# A helical minibinder against a bacterial PIN domain protein

The starting design is a 93-residue minibinder that lays three helices against a bacterial PIN domain-containing protein. Every structure and outcome described here is a computed prediction, and none has been measured.

Target sequence: MILLDTHVLVWLTKGLDMLGAQARQLADEALGKNELAVSAITFWEVEMLIQRGRIDLMQSTTAWRQTLLDQGLMEMPIAGDLGIRASALSDFHRDPADRFITMTALHYSAQLVTADERILGWPGTLLRHDARQ

Starting binder: GKAERAREYYRPAWEFLLESFAQAIRQTKEQIVAAHAAGHGDGSPEVKRLKAELRALQASYKASQRLEKEYVEEATDDDQDDFAKKFEDLANQ

Structure prediction before any mutation:
């Protein structure tokens, strides 16, 4: 399973050059196997980006989400003990979305694709791929 | 100032997480009620599983509430810089 952080999902869907060739290949292969995922919090973050004028999807976040799910993207729920586990992460920065996305990746033994240097450099055990590579 | 702007981002994020757990809690409670109505007692595997999930969700809710208070109310200028950076790469497209 490949889990994308929010920026990587946006880079992938808009075809942006910031997404590295290896990361794009990982995502495309995972999508074809129904193994490409995001957290439900990613769609909340996308809506915040739109409201702040940082991106424009030319459609509602709800419609955009449904299109991606229809293409085989998985949306991982905010459920179970993930709130406890995300809260207990040590040496991890305070962003609640990043903590929850990271714990979701750990819970499902997913490889997290991200360009966030704080996540890439985190000393804990996490399967990671630098989204710029 | 900058700390307050970080709180304006992190508060809605934690509130979204809290509501997601609250919805799951409500749904799990409804499933327990439905299991009892279907004749499954508290010792049944289905009710035991649902009650274990309910305990996990309730604990996640409480942990998230505590962190909302700690991180939102104690947010710093560094936390605001993290919020601004999170959106910066998309603005440069």
């Amino acid at each position: 399973m490949i889990l994308l952080d929010t920026h990587v999902l946006v880079w992938l869907t808009k075809g942006l050059d910031m997404l590295g060739a290896q990361a794009r290949q990982l995502a495309d292969e995972a999508l074809g196997k129904n193994e490409l995922a995001v957290s439900a919090i990613t769609f909340w973050e996308v809506e915040m980006l739109i409201q702040r004028g940082r991106i424009d999807l030319m459609q509602s976040t709800t419609a955009w989400r449904q299109t991606l799910l229809d293409q085989g993207l998985m949306e991982m729920p905010i459920a179970g003990d993930l709130g406890i586990r995300a809260s207990a992460l040590s040496d991890f920065h305070r962003d609640p979305a990043d903590r929850f996305i990271t714990m979701t990746a750990l819970h499902y033994s997913a490889q997290l694709v991200t360009a966030d240097e704080r996540i890439l450099g985190w000393p804990g055990t996490l399967l990671r791929h630098d989204a710029r590579q | 100032g900058k700390a307050e702007r970080a709180r304006e981002y992190y508060r809605p994020a934690w509130e979204f997480l809290l509501e997601s757990f609250a919805q799951a809690i409500r749904q799990t409670k409804e499933q327990i009620v439905a299991a009892h109505a279907a004749g499954h007692g508290d010792g049944s595997p289905e009710v035991k599983r649902l009650k274990a999930e309910l305990r996990a969700l309730q604990a996640s809710y409480k942990a998230s509430q505590r962190l909302e208070k700690e991180y939102v109310e104690e947010a710093t200028d560094d936390d605001q810089d993290d919020f601004a950076k999170k959106f910066e790469d998309l603005a440069n497209q």

Helix 1 of the binder sets F16, L17 and F21 on a nonpolar patch that includes target I41, W44, I78 and F100. Helix 2 crosses the target's G80 to I84 stretch, where binder S60 hydrogen-bonds to the backbone. On helix 3, binder K86 forms salt bridges with target E45, D95 and D98. Each round mutates the best design so far, called the parent.

## Helix 1 and the nonpolar patch

Round 1 combines L17P and F83Y, and we'd expect binding to be far weaker than the parent's. Binder L17 lies against target I41, I78, P96 and F100, and binder F83 against target R52. The variant cannot be placed reliably on the target. Proline lacks the backbone NH that a helix relies on, making it the likelier cause, though the two mutations are not separated.

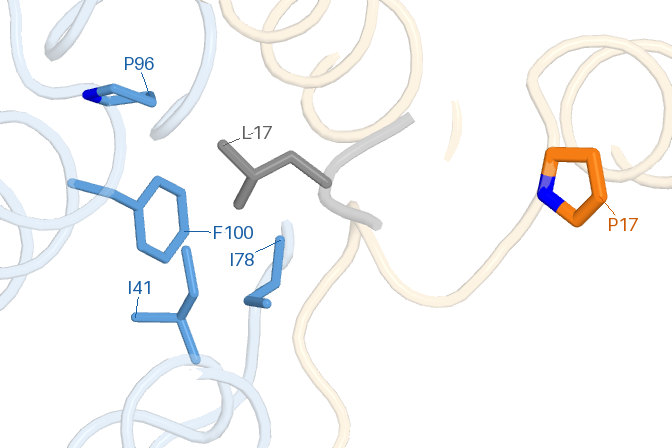
L17P laid onto the parent's pose, with the old side chain gray, the new one orange, and target I41, I78, P96 and F100 blue. Each close-up shows one of several predicted models, with close polar atoms joined by dashes; some don't hold up in repeat predictions, and the text doesn't count them.

Carrying Y9F, Y10F, F16D and L17I in round 2, the binder is predicted to be much weaker than the parent. No dependable pose emerges. Y9F removes the hydroxyl that could bond to target E45, Y10F alters a ring beside target D95 and P96, and F16D puts a charge where a ring covered target I41, W44 and I78. Burying that charge is plausibly costly, but the share of each mutation is unknown.

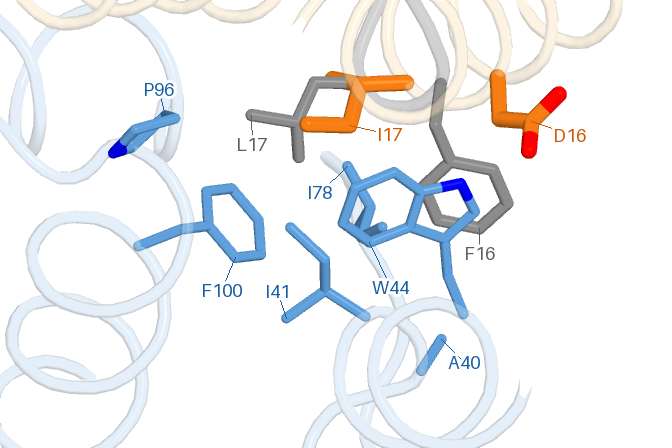
L17I and F16D laid onto the parent's pose, with target A40, I41, W44, I78, P96 and F100.

Relative to the parent, round 3's L17N is expected to bind far worse. Asparagine is close to leucine in size, but the nonpolar side chains of target I41, I78, P96 and F100 offer its amide no partner. The variant's placement is uncertain, so this mismatch is inferred from the leucine's surroundings. The starting design remains the parent.

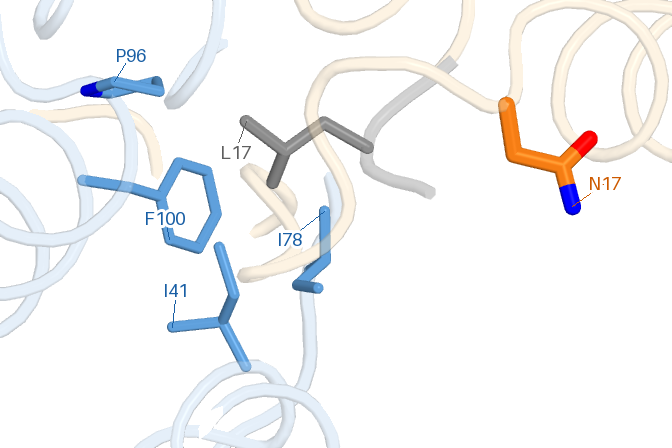
L17N laid onto the parent's pose, with target I41, I78, P96 and F100.

In round 4, L17I is predicted to be strongly affinity-enhancing, and the variant becomes the parent. Isoleucine meets the same target residues as leucine, while binder F16 gains target A40 and binder F21 gains target L82. Moving the branch closer to the backbone may seat the helix more snugly, although helix 2 gives up some contacts. This also suggests that the loss in round 2 comes from the accompanying mutations.

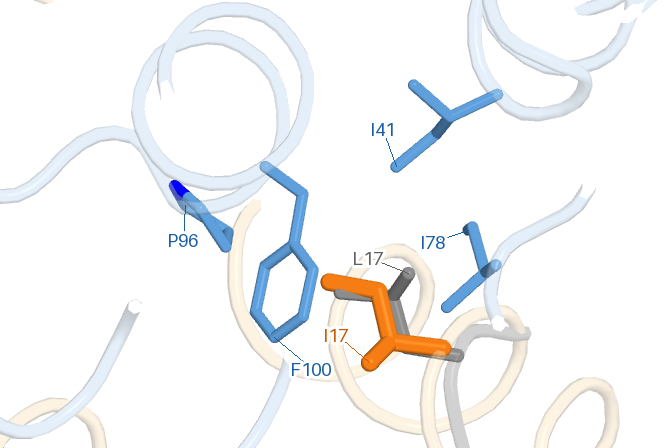
L17I among target I41, I78, P96 and F100.

## The faces of helices 2 and 3

For round 5's variant, with Y9F, I17L, S60T and L67I, we'd expect far weaker binding than the parent's. Its pose is unresolved. I17L undoes the previous gain, and S60T adds a methyl group where the serine bonds closely to the backbone of target G80, L82, G83 and I84. Crowding there is possible, as is disturbance of binder L67's contacts with target S87 and R99.

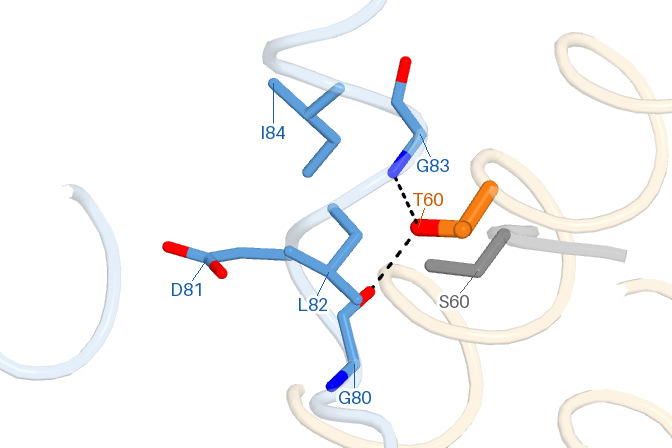
S60T beside target G80, D81, L82, G83 and I84.

With P12K, A56E, F83D and K86F in round 6, the binder is predicted to be about as strong as the parent, which stays. Binder K12 rests on target W44 as the proline did, and binder E56 sits near the like charge of target D81. Binder D83 turns packing on target R52 into a salt bridge, while binder F86 trades the lysine's salt bridges for packing on target H7, W11, A115 and D116. Gains and losses may cancel.

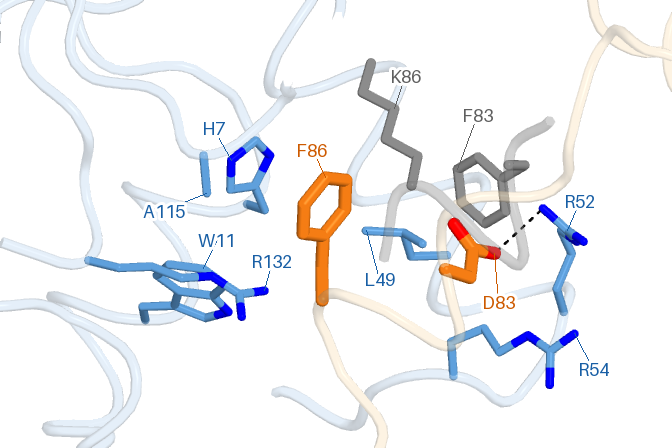
K86F and F83D, with the parent laid onto the new pose, near target H7, W11, L49, R52 and A115.

Compared with the parent, F87H in round 7 is expected to bind about the same, and it is not kept. Histidine preserves the phenylalanine's packing on target H7, E45 and L49, loses target T6, and adds a hydrogen bond to target H7. That bond may only repay the cost of taking a polar ring out of water.

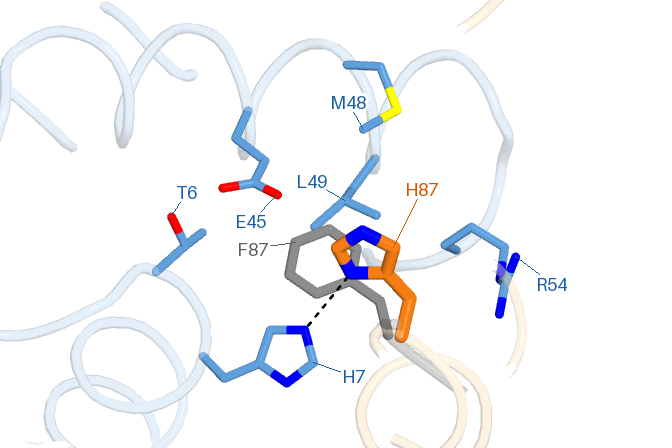
F87H with target T6, H7, E45 and L49.

Round 8's S64L is computed to be affinity-lowering. The serine only grazes target G83 and F100, whereas leucine presses on G83. Meanwhile binder W14 loses target F100, and binder F16 and I17 lose target I78. The added bulk on helix 2 seems to prop helix 1 away from its patch.

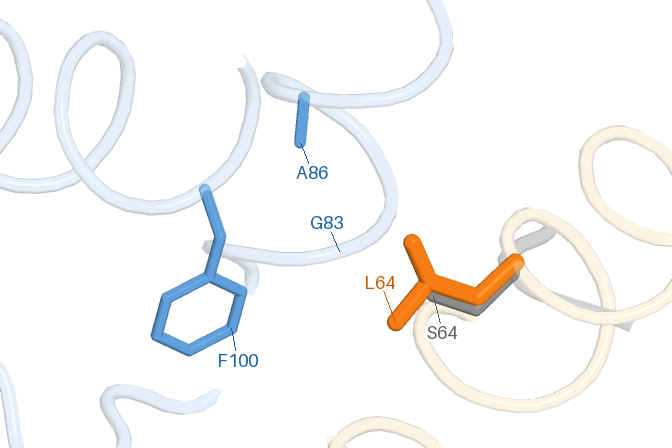
S64L with target G83, A86 and F100.

For the F21I and K86Q variant of round 9, we'd expect binding to be far weaker than the parent's. Binder F21 spans target I78, A79, L82, G83 and F100, but isoleucine reaches only I78. Binder Q86 hydrogen-bonds to target D98 and D116 in place of the lysine's salt bridges. Both mutations may cost something, though round 6 gives up the lysine without a net loss, which casts more suspicion on the missing ring.

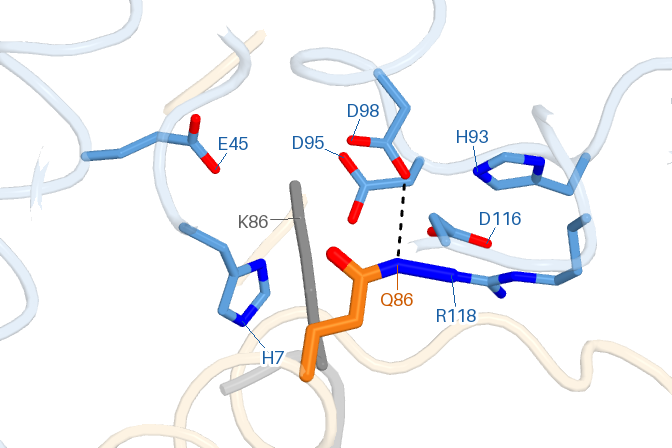
K86Q with target H7, E45, D95, D98 and D116.

## The tail and the start of helix 3

Carrying Q93I in round 10, the binder is predicted to be no different in strength from the parent. The terminal glutamine lies against target K14 and L16. Isoleucine keeps both, reaches target V10 and makes a backbone hydrogen bond with target D56. These additions bring no evident benefit, perhaps because a chain end is mobile.

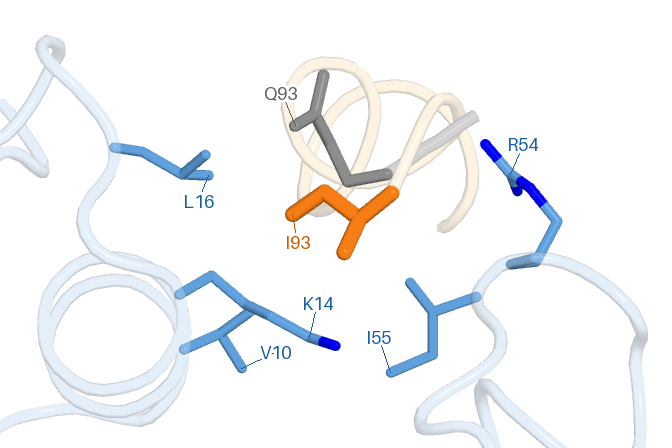
Q93I with target V10, K14 and L16.

Relative to the parent, D79T in round 11 is modelled as binding about equally well. Threonine still touches target R94 but cannot form the aspartate's salt bridge. That ion pair appears to be worth little, as is common where water competes for both charges.

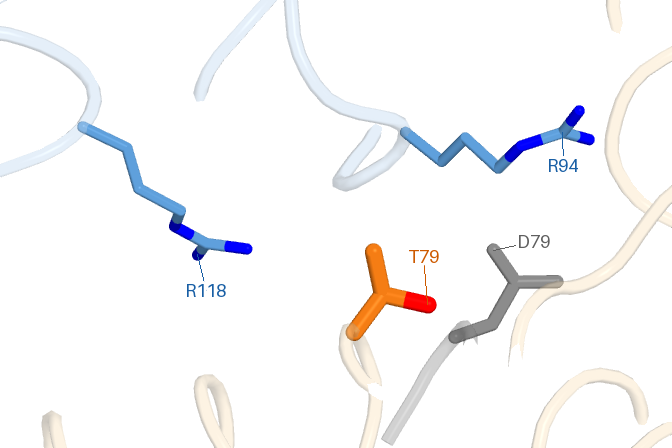
D79T with target R94 and R118.

In round 12, Q93T is predicted to be affinity-preserving. Threonine retains the backbone hydrogen bond to target K14 and the contact with target L16, but no longer packs against K14. Glutamine, isoleucine and threonine fare alike, suggesting that the target asks little of this side chain. The parent still carries only L17I.

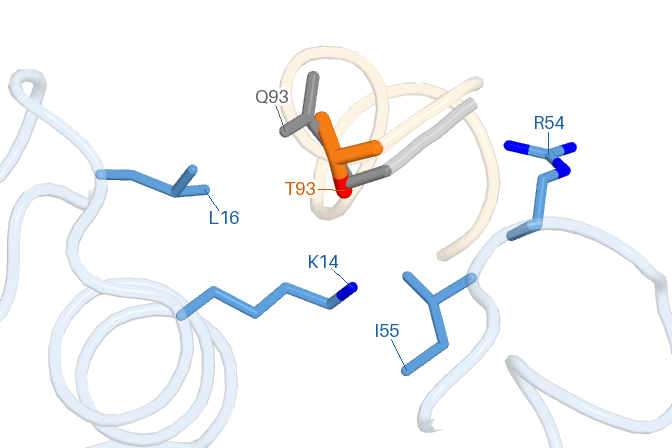
Q93T with target K14, L16, R54 and I55.

## The aromatic side chains and their neighbours

Round 13 pairs W14F with A84D, and we'd expect binding to be stronger than the parent's. The smaller ring at binder position 14 keeps target P96 and releases target F100. Nearby, binder Y9 gains target M48 and P96, and binder Y10 bonds to the backbone of target R94. Binder position 84 only brushes target R54 before and after. A resettling of helix 1 or attraction between the aspartate and that arginine could explain the gain, and both mutations are carried forward.

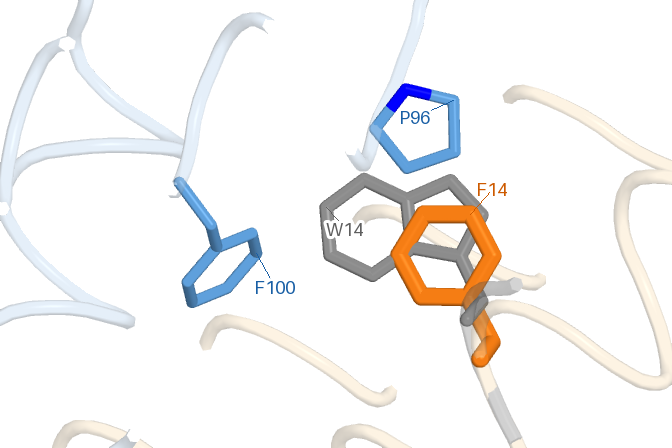
W14F with target P96 and F100.

With L67M in round 14, the binder is predicted to be stronger than the parent, and it takes over that role. Leucine rests on target S87, while methionine covers both A86 and S87. Its longer, unbranched chain presumably follows the target helix more closely, outweighing the loss of a hydrogen bond between binder A63's backbone and target S87.

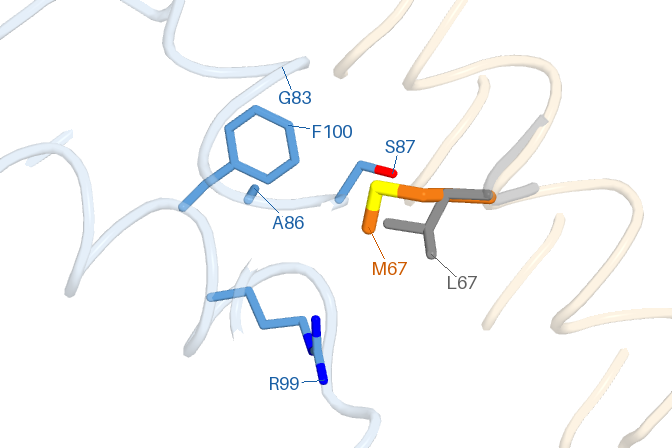
L67M with target G83, A86, S87, R99 and F100.

Against this parent, round 15's combination of F16D, A59E, Y71M and F87R is expected to bind far worse. With no trustworthy pose, only the old contacts offer clues. Charges replace binder F16 on the nonpolar patch, binder A59 on target I84, and binder F87 by target L49. Y71M also removes the hydroxyl that bonds to target R99. F16D accompanies a large loss here as in round 2, though neither round isolates it.

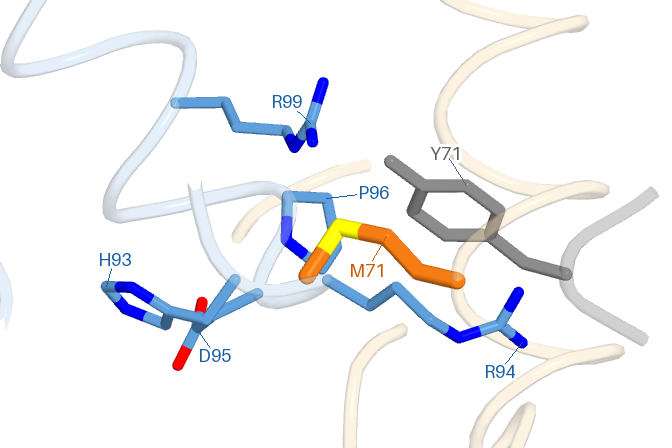
Y71M laid onto the parent's pose, with target R94, P96 and R99.

The Y9D and F21V variant of round 16 is computed to be sharply affinity-lowering. Binder Y9 lies on target W44, M48 and P96 and bonds to target D95, and aspartate exchanges all this for a salt bridge with target R52. Valine at binder position 21 scarcely reaches target I78. The new ion pair apparently cannot replace the surface the rings covered, and as in round 9, shrinking F21 goes with a large loss.

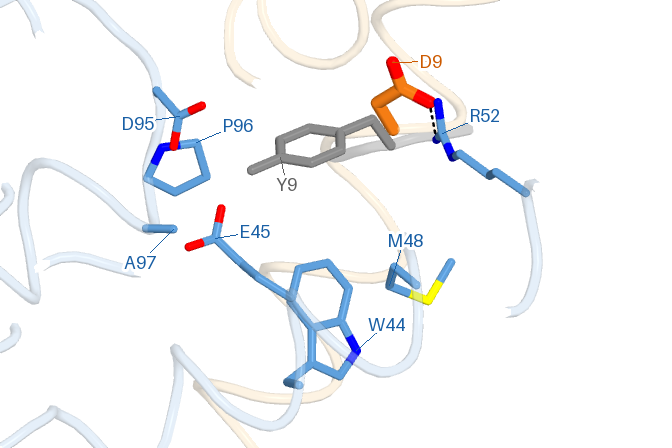
Y9D with target W44, M48, R52, D95 and P96.

For round 17's variant, with F16Y, E74N, D82A and F87H, we'd expect stronger binding than the parent's, and all four mutations are kept. Binder Y16 preserves the ring's packing and adds a hydrogen bond to the backbone of target A40, while binder H87 bonds to target H7. E74N and D82A give up salt bridges with target R94 and R118, respectively. Since F87H alone is neutral in an earlier parent, the new hydroxyl is an appealing explanation, but the gain belongs to the set.

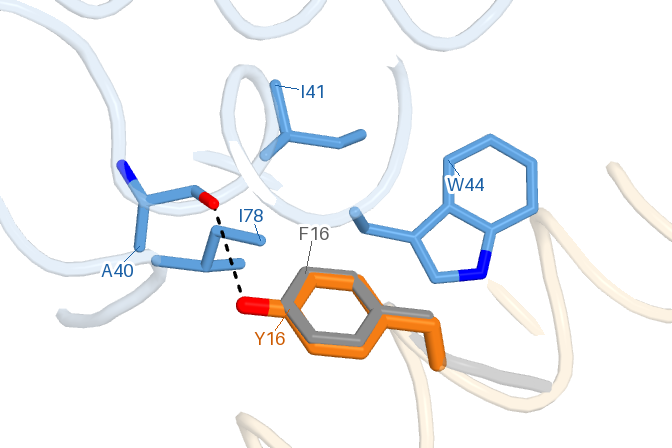
F16Y with target A40, I41, W44 and I78.

Carrying Y9W, A63I, N74W and Q80T in round 18, the binder is predicted to be much weaker than the parent. Its position on the target cannot be assigned with confidence. Tryptophan may be too large for binder Y9's place among target W44, M48, D95 and P96, and binder I63 may crowd target G83, I84 and S87. Binder positions 74 and 80 have little or no contact in the parent, and the cause remains unsettled.

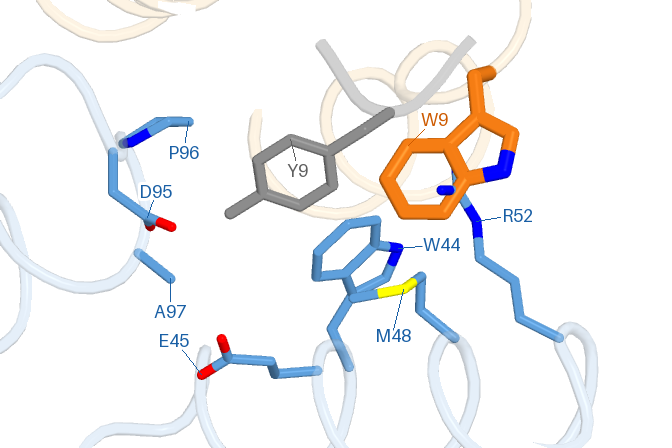
Y9W laid onto the parent's pose, with target W44, M48, D95 and P96.

## The interface as a whole

The best design is that of round 17, predicted to bind far better than the start. It carries W14F, F16Y, L17I, L67M, E74N, D82A, A84D and F87H.

Final binder: GKAERAREYYRPAFEYILESFAQAIRQTKEQIVAAHAAGHGDGSPEVKRLKAELRALQASYKASQRMEKEYVENATDDDQDAFDKKHEDLANQ

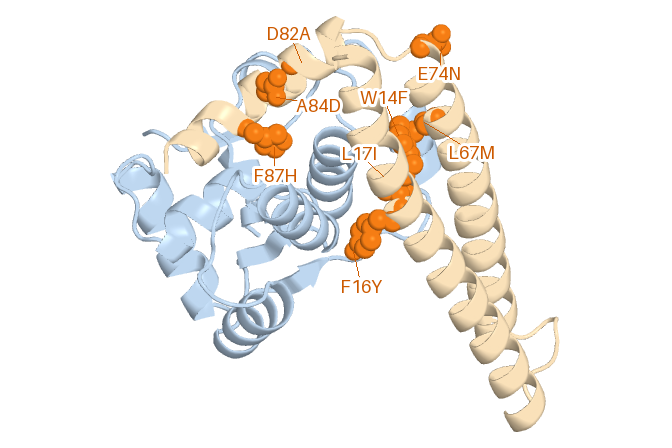
The final complex, with the target pale blue, the binder pale orange, and side chains that differ from the start as orange spheres.

The predictions favor a closely fitted, largely nonpolar helix 1 over target I41, W44, I78, P96 and F100. Binder position 17 gives the clearest lesson, with isoleucine far ahead of leucine and asparagine far behind it. The favored designs also keep tyrosine at binder position 9, phenylalanine at 21 and an aromatic ring at 16, and the best has F14 and Y16, although this evidence comes from combined mutations.

On helix 2, they favor methionine at binder position 67 and small residues near target G83, with binder S60 bonding to the target backbone. Helix 3 and the tail appear more tolerant. The best design keeps binder K86 among the target's acidic residues, but binder positions 79, 87 and 93 each accept a substitution with little predicted change.

The changes to avoid, on these predictions, are proline or strongly polar side chains in the core of helix 1, a smaller residue at binder position 21, and added bulk at binder position 64. A new salt bridge appears to be a poor exchange for the ring packing of helix 1.